Designing a minibinder for a Lachnospiraceae NUDIX hydrolase

The target, a Lachnospiraceae NUDIX hydrolase: MSELRDRNGLTEEEYLKSYDPDKWKKPSLTADICIISKKGSEKKVLLIKRGNHPCLGKWAFPGGFSEEGERIEETATRELLEETGIAMTPKELTLVGVYSKPGRDPRGWTVSAAYLAVVDPDKVRPIAADDAADAGWFTVIAEDGNIRFLNAETELTLKDLAFDHDDIMMDALKKS

The starting 70-residue binder: QVAFMNYDGAEEIELDDGSILTIAVLDEYVFVRVNGKNRRFRKSTFKPELLEVELSPEIAEYLREFVRSR

The predicted pose of the binder on its target:
Amino acid sequence: MSELRDRNGLTEEEYLKSYDPDKWKKPSLTADICIISKKGSEKKVLLIKRGNHPCLGKWAFPGGFSEEGERIEETATRELLEETGIAMTPKELTLVGVYSKPGRDPRGWTVSAAYLAVVDPDKVRPIAADDAADAGWFTVIAEDGNIRFLNAETELTLKDLAFDHDDIMMDALKKS
Amino acid sequence: QVAFMNYDGAEEIELDDGSILTIAVLDEYVFVRVNGKNRRFRKSTFKPELLEVELSPEIAEYLREFVRSR
Repeated sequence: MSELRDRNGLTEEEYLKSYDPDKWKKPSLTADICIISKKGSEKKVLLIKRGNHPCLGKWAFPGGFSEEGERIEETATRELLEETGIAMTPKELTLVGVYSKPGRDPRGWTVSAAYLAVVDPDKVRPIAADDAADAGWFTVIAEDGNIRFLNAETELTLKDLAFDHDDIMMDALKKS
Repeated sequence: QVAFMNYDGAEEIELDDGSILTIAVLDEYVFVRVNGKNRRFRKSTFKPELLEVELSPEIAEYLREFVRSR
């Protein structure tokens, strides 16, 4: 086992010693998380209004870039915590899909793992004003093939979502 | 949007400077909110010193026991 050699005469250890991790270009990896608060037939989705480019002023799921040393589902729960204060663990997530269409992110080659978590509204506390001005829960209203996201201040359509989060939203809602 | 801890099993502790530290353990993770920041640590390597806040020895020991017992 430890003496297996490849066609160049290298053991695994010898091969890895010479391996160049920068030989291949790599995409940036992100996680996005769709939190749906569900009570009976009523669904609310958590969205954050983007304060920076790209897609400034559009709405997006909580999310962000992976960090070295964490699993991608840990990226999702970490970004959720940092951006919203909602504490979850990876076992509470369902994978919606991997979103890798070229050009989905104008910053460059970016792939996202998108997750869903369905939460009980009775366990989510109200938002205090001092931590987040640009986030909100939106009631999902689906009528005659159209979908809107509504709260007391704002009405959104899929066109108001950043990146490919319109596709992610529809996929996540189907799984919720 | 307000950053919240999940409140199942969370505790609030007043620090000597009057600030509030909230801590919870969920599975293998420790969640802490203090000074307006929400942080996550692995339970297996958590130490109160990682919080980068001034803690009395009594509070530091309380946090160690809180995490160990959960």

The binder's strands lie against a target helix bearing E74, T77, R78 and L81, and the following loop through A87 and T89. Below, residues numbered 69 or higher are the target's, and the rest are the binder's. All structures and outcomes here are computed predictions, not measurements.

Candidate 1 applies L26K+F31M+S44E to the starting design. L26 rests on target T89, F31 covers L81, A87 and T89, and S44 has no lasting contact. It ranks far better and becomes the running best. K26 keeps T89 and adds a salt bridge to E92, M31 retains L81 and A87, and E44 stays free. Binder N38 also gains a hydrogen bond to the L81 backbone. The charge pair plausibly helps, but the changes share the credit.

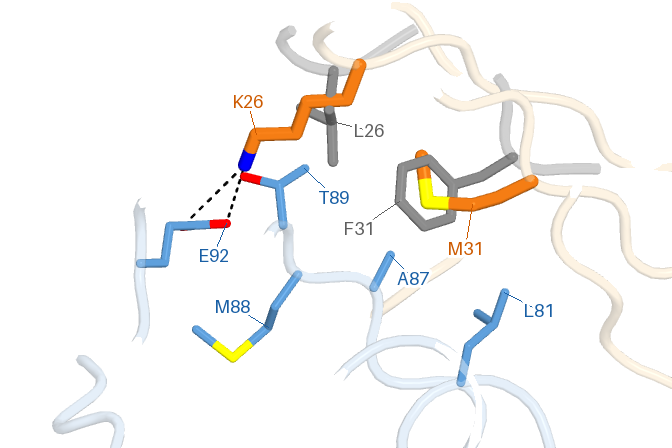
F31M and L26K near target L81, A87, T89 and E92, with old side chains gray, new ones orange and target residues blue. Here and below, any dashes link polar atoms that lie close in one sampled model; the text follows the consensus of the predictions, so the two can differ.

Candidate 2 is N38K, replacing the strand asparagine that touches target L81 and hydrogen-bonds to its backbone. It ranks far worse. No reliable pose emerges, so we can only infer that a long, charged lysine cannot stand in for the short amide.

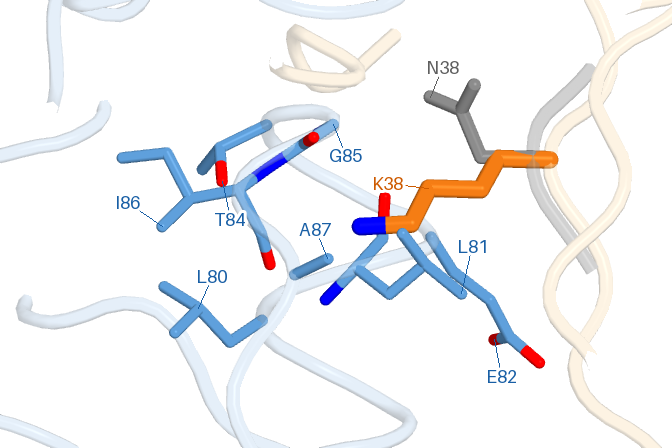
N38K laid onto the earlier pose, near target L81, E82 and G85.

Candidate 3 is R40L+E52G. Strand residue R40 pairs with target E70 and hydrogen-bonds to T77 and the E74 backbone, but lies against positive R78; loop residue E52 makes no steady contact. Predicted binding is improved, and both changes carry forward. L40 nestles against T77, R78 and L81, while G52 stays uninvolved. Nonpolar packing without charge repulsion may outweigh the lost polar bonds.

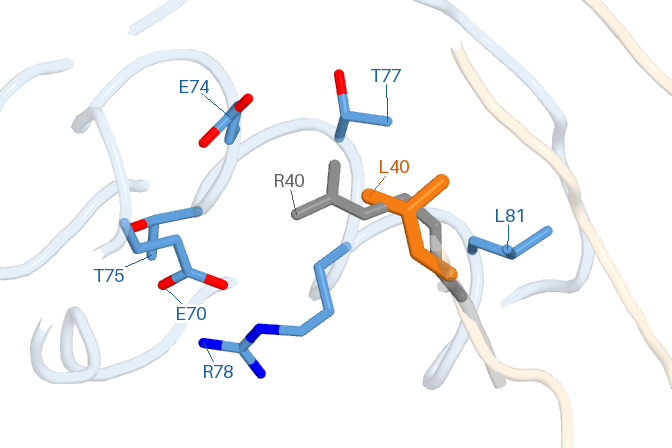
R40L among target E70, E74, T77, R78 and L81.

Candidate 4 is F4M+R39F. F4, in the N-terminal loop, grazes target G85 and I86, and strand residue R39 grazes L81. The pair ranks far worse than the running best. M4 still brushes G85 and F39 brushes L81, so the contacts do not explain the drop.

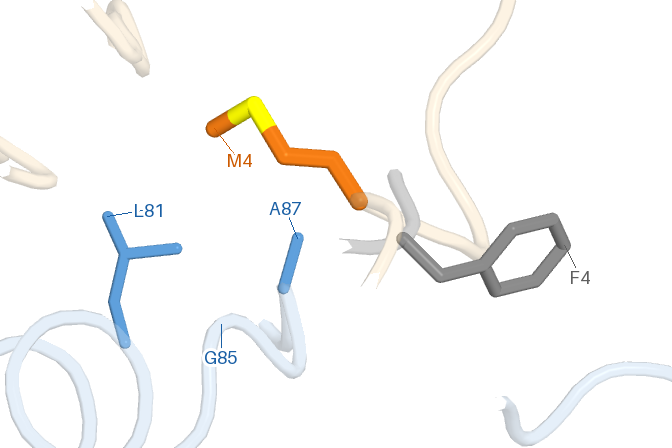
F4M near target L81, G85 and A87, with the old binder laid onto the new pose.

Candidate 5 is Q1R+D8M+D27E, all in loops. Q1 skims target R125, A128, D130 and D131, D8 has no steady partner, and D27 hydrogen-bonds to T89. Predicted binding is reduced. E27 keeps that bond, and neither R1 nor M8 engages the target. With so little altered at the interface, the cause is unclear.

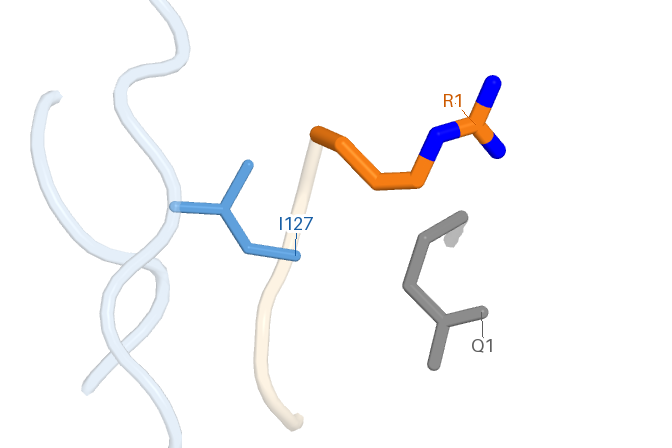
Q1R near target I127, with the old binder laid onto the new pose.

Candidate 6 is K26E. The lysine lies on target T89, hydrogen-bonds to the A87 backbone and pairs with E92. This ranks far worse. E26 keeps only the T89 contact, probably because a carboxylate cannot donate to a backbone carbonyl and is repelled by E92.

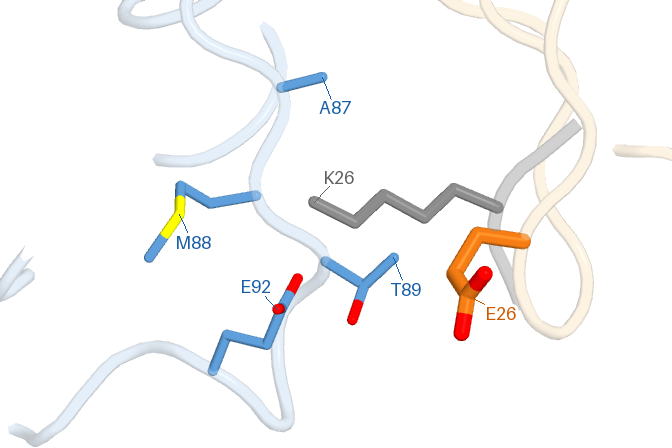
K26E beside target A87, T89 and E92.

Candidate 7 is N6L+L40K. Loop residue N6 lightly touches target K123 and V124, and L40 sits against T77, R78 and L81. Predicted binding is greatly reduced. L6 settles onto K123 and V124, while K40 gives up L81 for hydrogen bonds to T77 and the E74 backbone. Binder A3 and Y7 gain contacts, but K26 loses its bond to A87. Returning a positive charge beside R78 is a likely cost, though N6L may contribute.

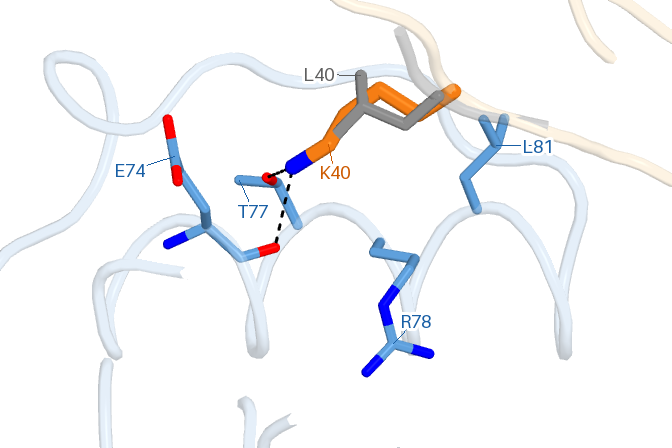
L40K among target E74, T77, R78 and L81.

Candidate 8 is F4L+L40M+F66Y. F4 grazes target G85 and I86, L40 covers T77, R78 and L81, and helix residue F66 has no steady contact. Predicted binding is essentially unchanged, so the running best stands. M40 keeps leucine's partners, L4 brushes G85 and R125, and Y66 stays free, while binder D27 gains a salt bridge to K91. Position 40 seems to tolerate another flexible nonpolar side chain.

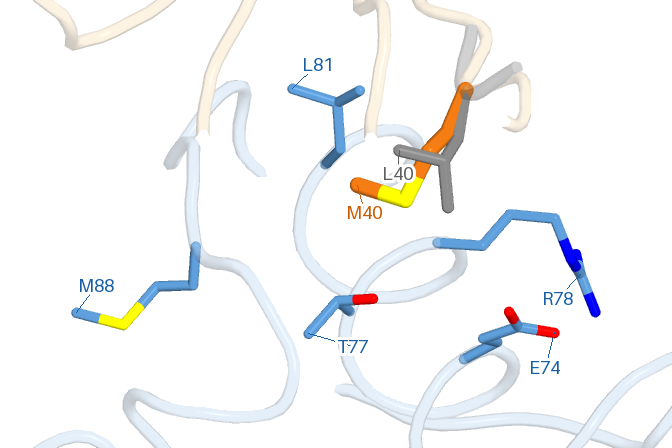
L40M near target T77, R78, L81 and M88.

Candidate 9 is Y29R+R42H, on neighboring strands. Y29 hydrogen-bonds to target R71 and E74 and lies against T89 and P90. R42, though near R71, forms a salt bridge with E74 and bonds to the G69 backbone. The result ranks far worse, with no dependable pose. Disturbing both partners of E74 may remove an anchor, but the changes cannot be judged separately.

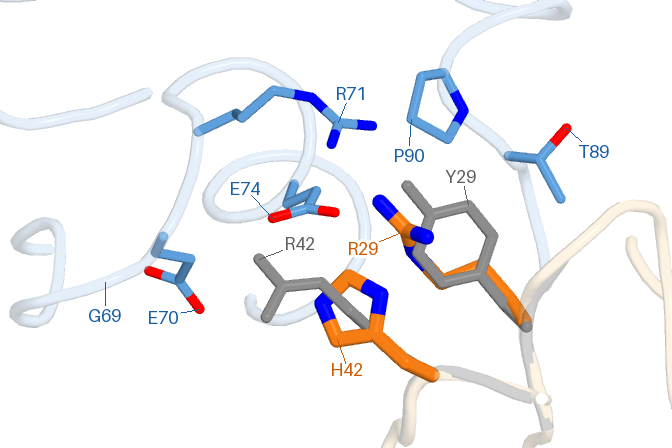
Y29R and R42H laid onto the earlier pose, near target G69, R71, E74, T89 and P90.

Candidate 10 is L40K alone, replacing the leucine that meets target T77, R78 and L81. Predicted binding is sharply reduced. K40 again bonds to T77 and the E74 backbone, stays against R78 and leaves L81. This change is thus enough for a large loss, suggesting that hydrogen bonds here do not repay lost packing and a nearby like charge.

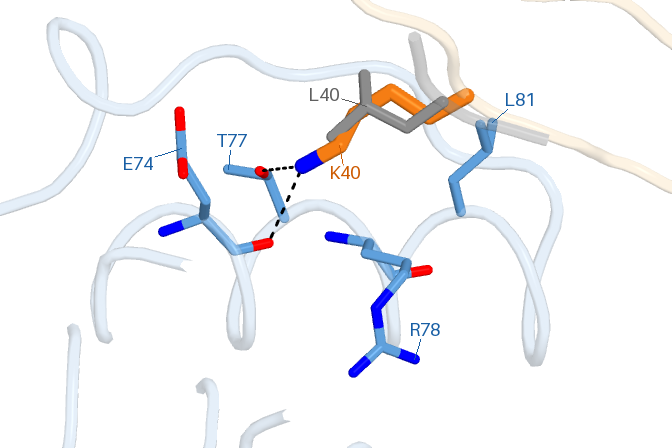
L40K alone, beside target E74, T77, R78 and L81.

Candidate 11 is A3R, at a loop alanine that only skims target G85. It ranks better and becomes the running best. The R3 backbone hydrogen-bonds to R125, and binder M5 gains a backbone-to-backbone bond with A87. The benefit may therefore come from how the N-terminal segment lies, rather than from the added charge.

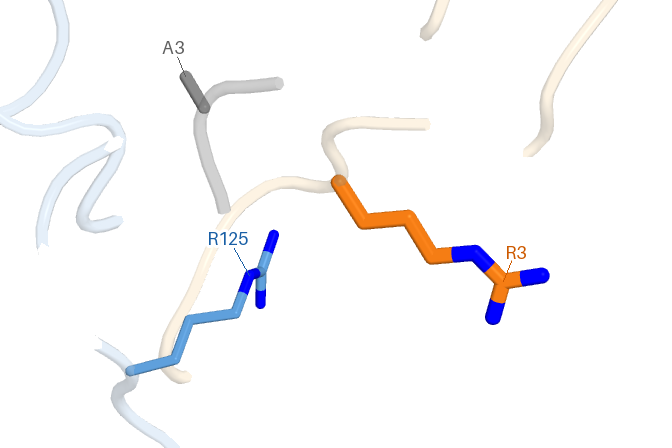
A3R near target R125, with the old binder laid onto the new pose.

Candidate 12 is R33D, at a strand arginine in faint contact with target D130. It ranks far worse. D33 finds no steady partner, and binder R3, M5 and N6 lose their backbone bonds to R125, A87 and K123. An acid near D130 may be repelled, or arginine may help position the N-terminal segment.

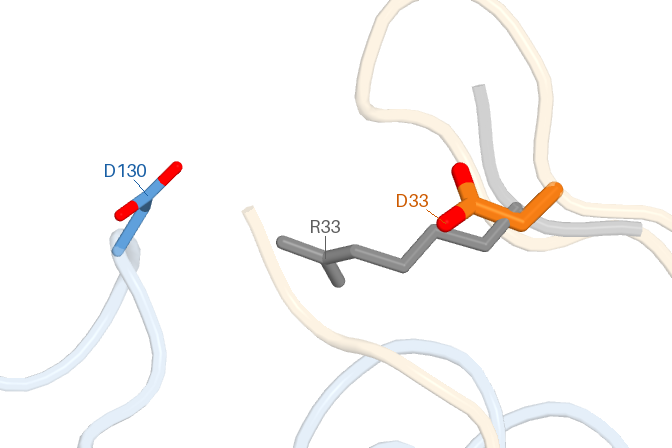
R33D near target D130.

Candidate 13 is K26R+R33K. K26 engages target A87, T89 and E92, and R33 grazes D130. Predicted binding is greatly reduced, although both charges are preserved. R26 keeps all of lysine's partners, but K33 has none. The R3 and M5 backbone bonds disappear again, and Y29 leaves T89. This hints that position 33 needs arginine specifically, though K26R cannot be cleared.

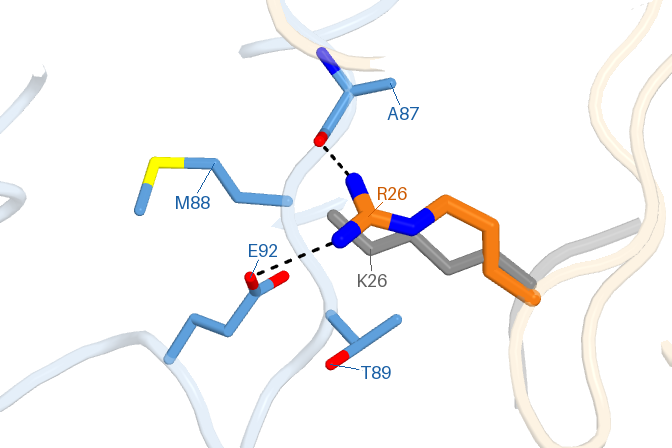
K26R beside target A87, T89 and E92.

Candidate 14 is N38P, at the asparagine bonded to the target L81 backbone. It ranks worse. P38 touches L81 and E82 but cannot donate a hydrogen bond, and R3 loses its link to R125. As with N38K, losing the amide is a plausible cause.

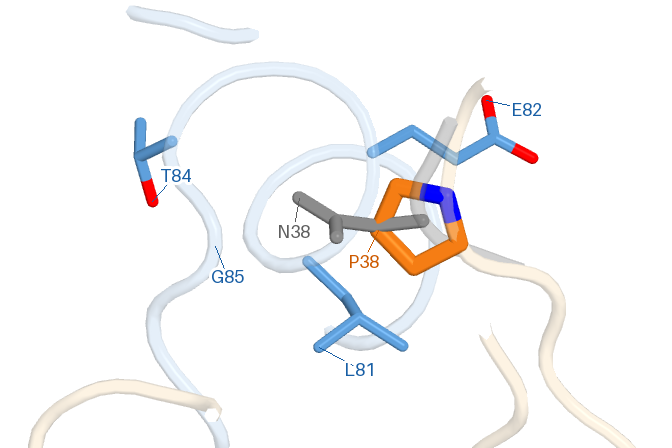
N38P near target L81, E82, T84 and G85.

Candidate 15 is Y29L, replacing the tyrosine that bonds to target R71 and E74 and covers T89 and P90. Predicted binding is much reduced. The pose shifts, and L29 only skims T77, T89 and P90. N6 picks up A87, but the R3 and M5 backbone bonds go. Leucine apparently replaces neither the ring's reach nor its hydroxyl.

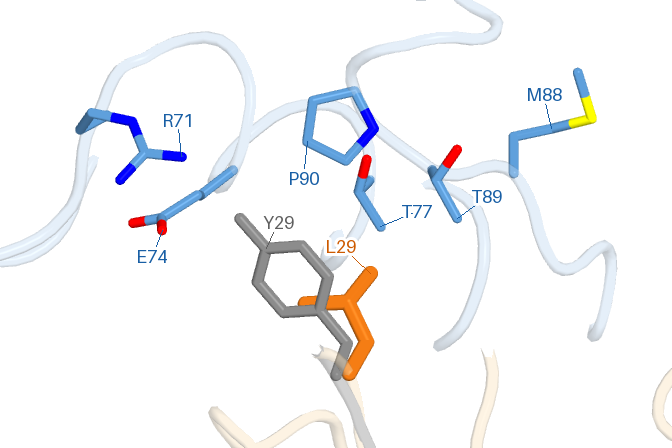
Y29L among target R71, E74, T77, T89 and P90.

Candidate 11 is the best overall. It carries A3R+L26K+F31M+R40L+S44E+E52G, ranks far better than the start and has a confidently predicted interface.

Its sequence: QVRFMNYDGAEEIELDDGSILTIAVKDEYVMVRVNGKNRLFRKETFKPELLGVELSPEIAEYLREFVRSR

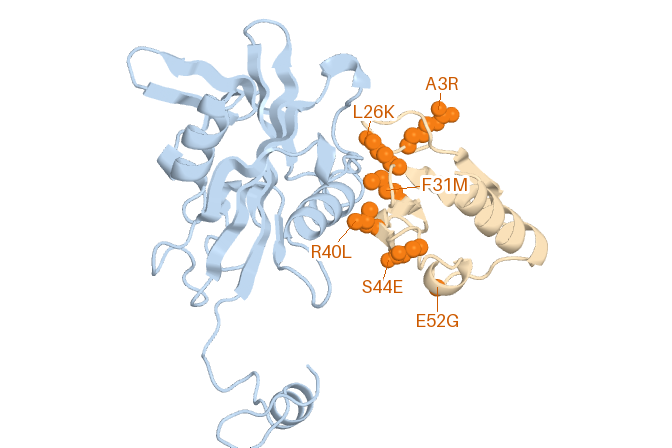
The final complex, with the target pale blue, the binder pale orange and side chains that differ from the start as orange spheres.

For this target, the predictions favor a nonpolar center: leucine, or perhaps methionine, at binder position 40 against target T77, R78 and L81, with M31 beside L81 and A87. Around it, they favor tyrosine at 29 for R71 and E74, lysine at 26 for E92 and the A87 backbone, and asparagine at 38 for the L81 backbone. D27 at T89 and R42 at E74 complete the polar rim, though neither is tested alone. They also favor arginine at 3 and 33, which accompanies backbone bonding between the binder's N-terminal segment and target G85, A87, K123 and R125. They disfavor positive charge at 40, acids at 26 or 33, lysine or proline at 38, and giving up the tyrosine at 29.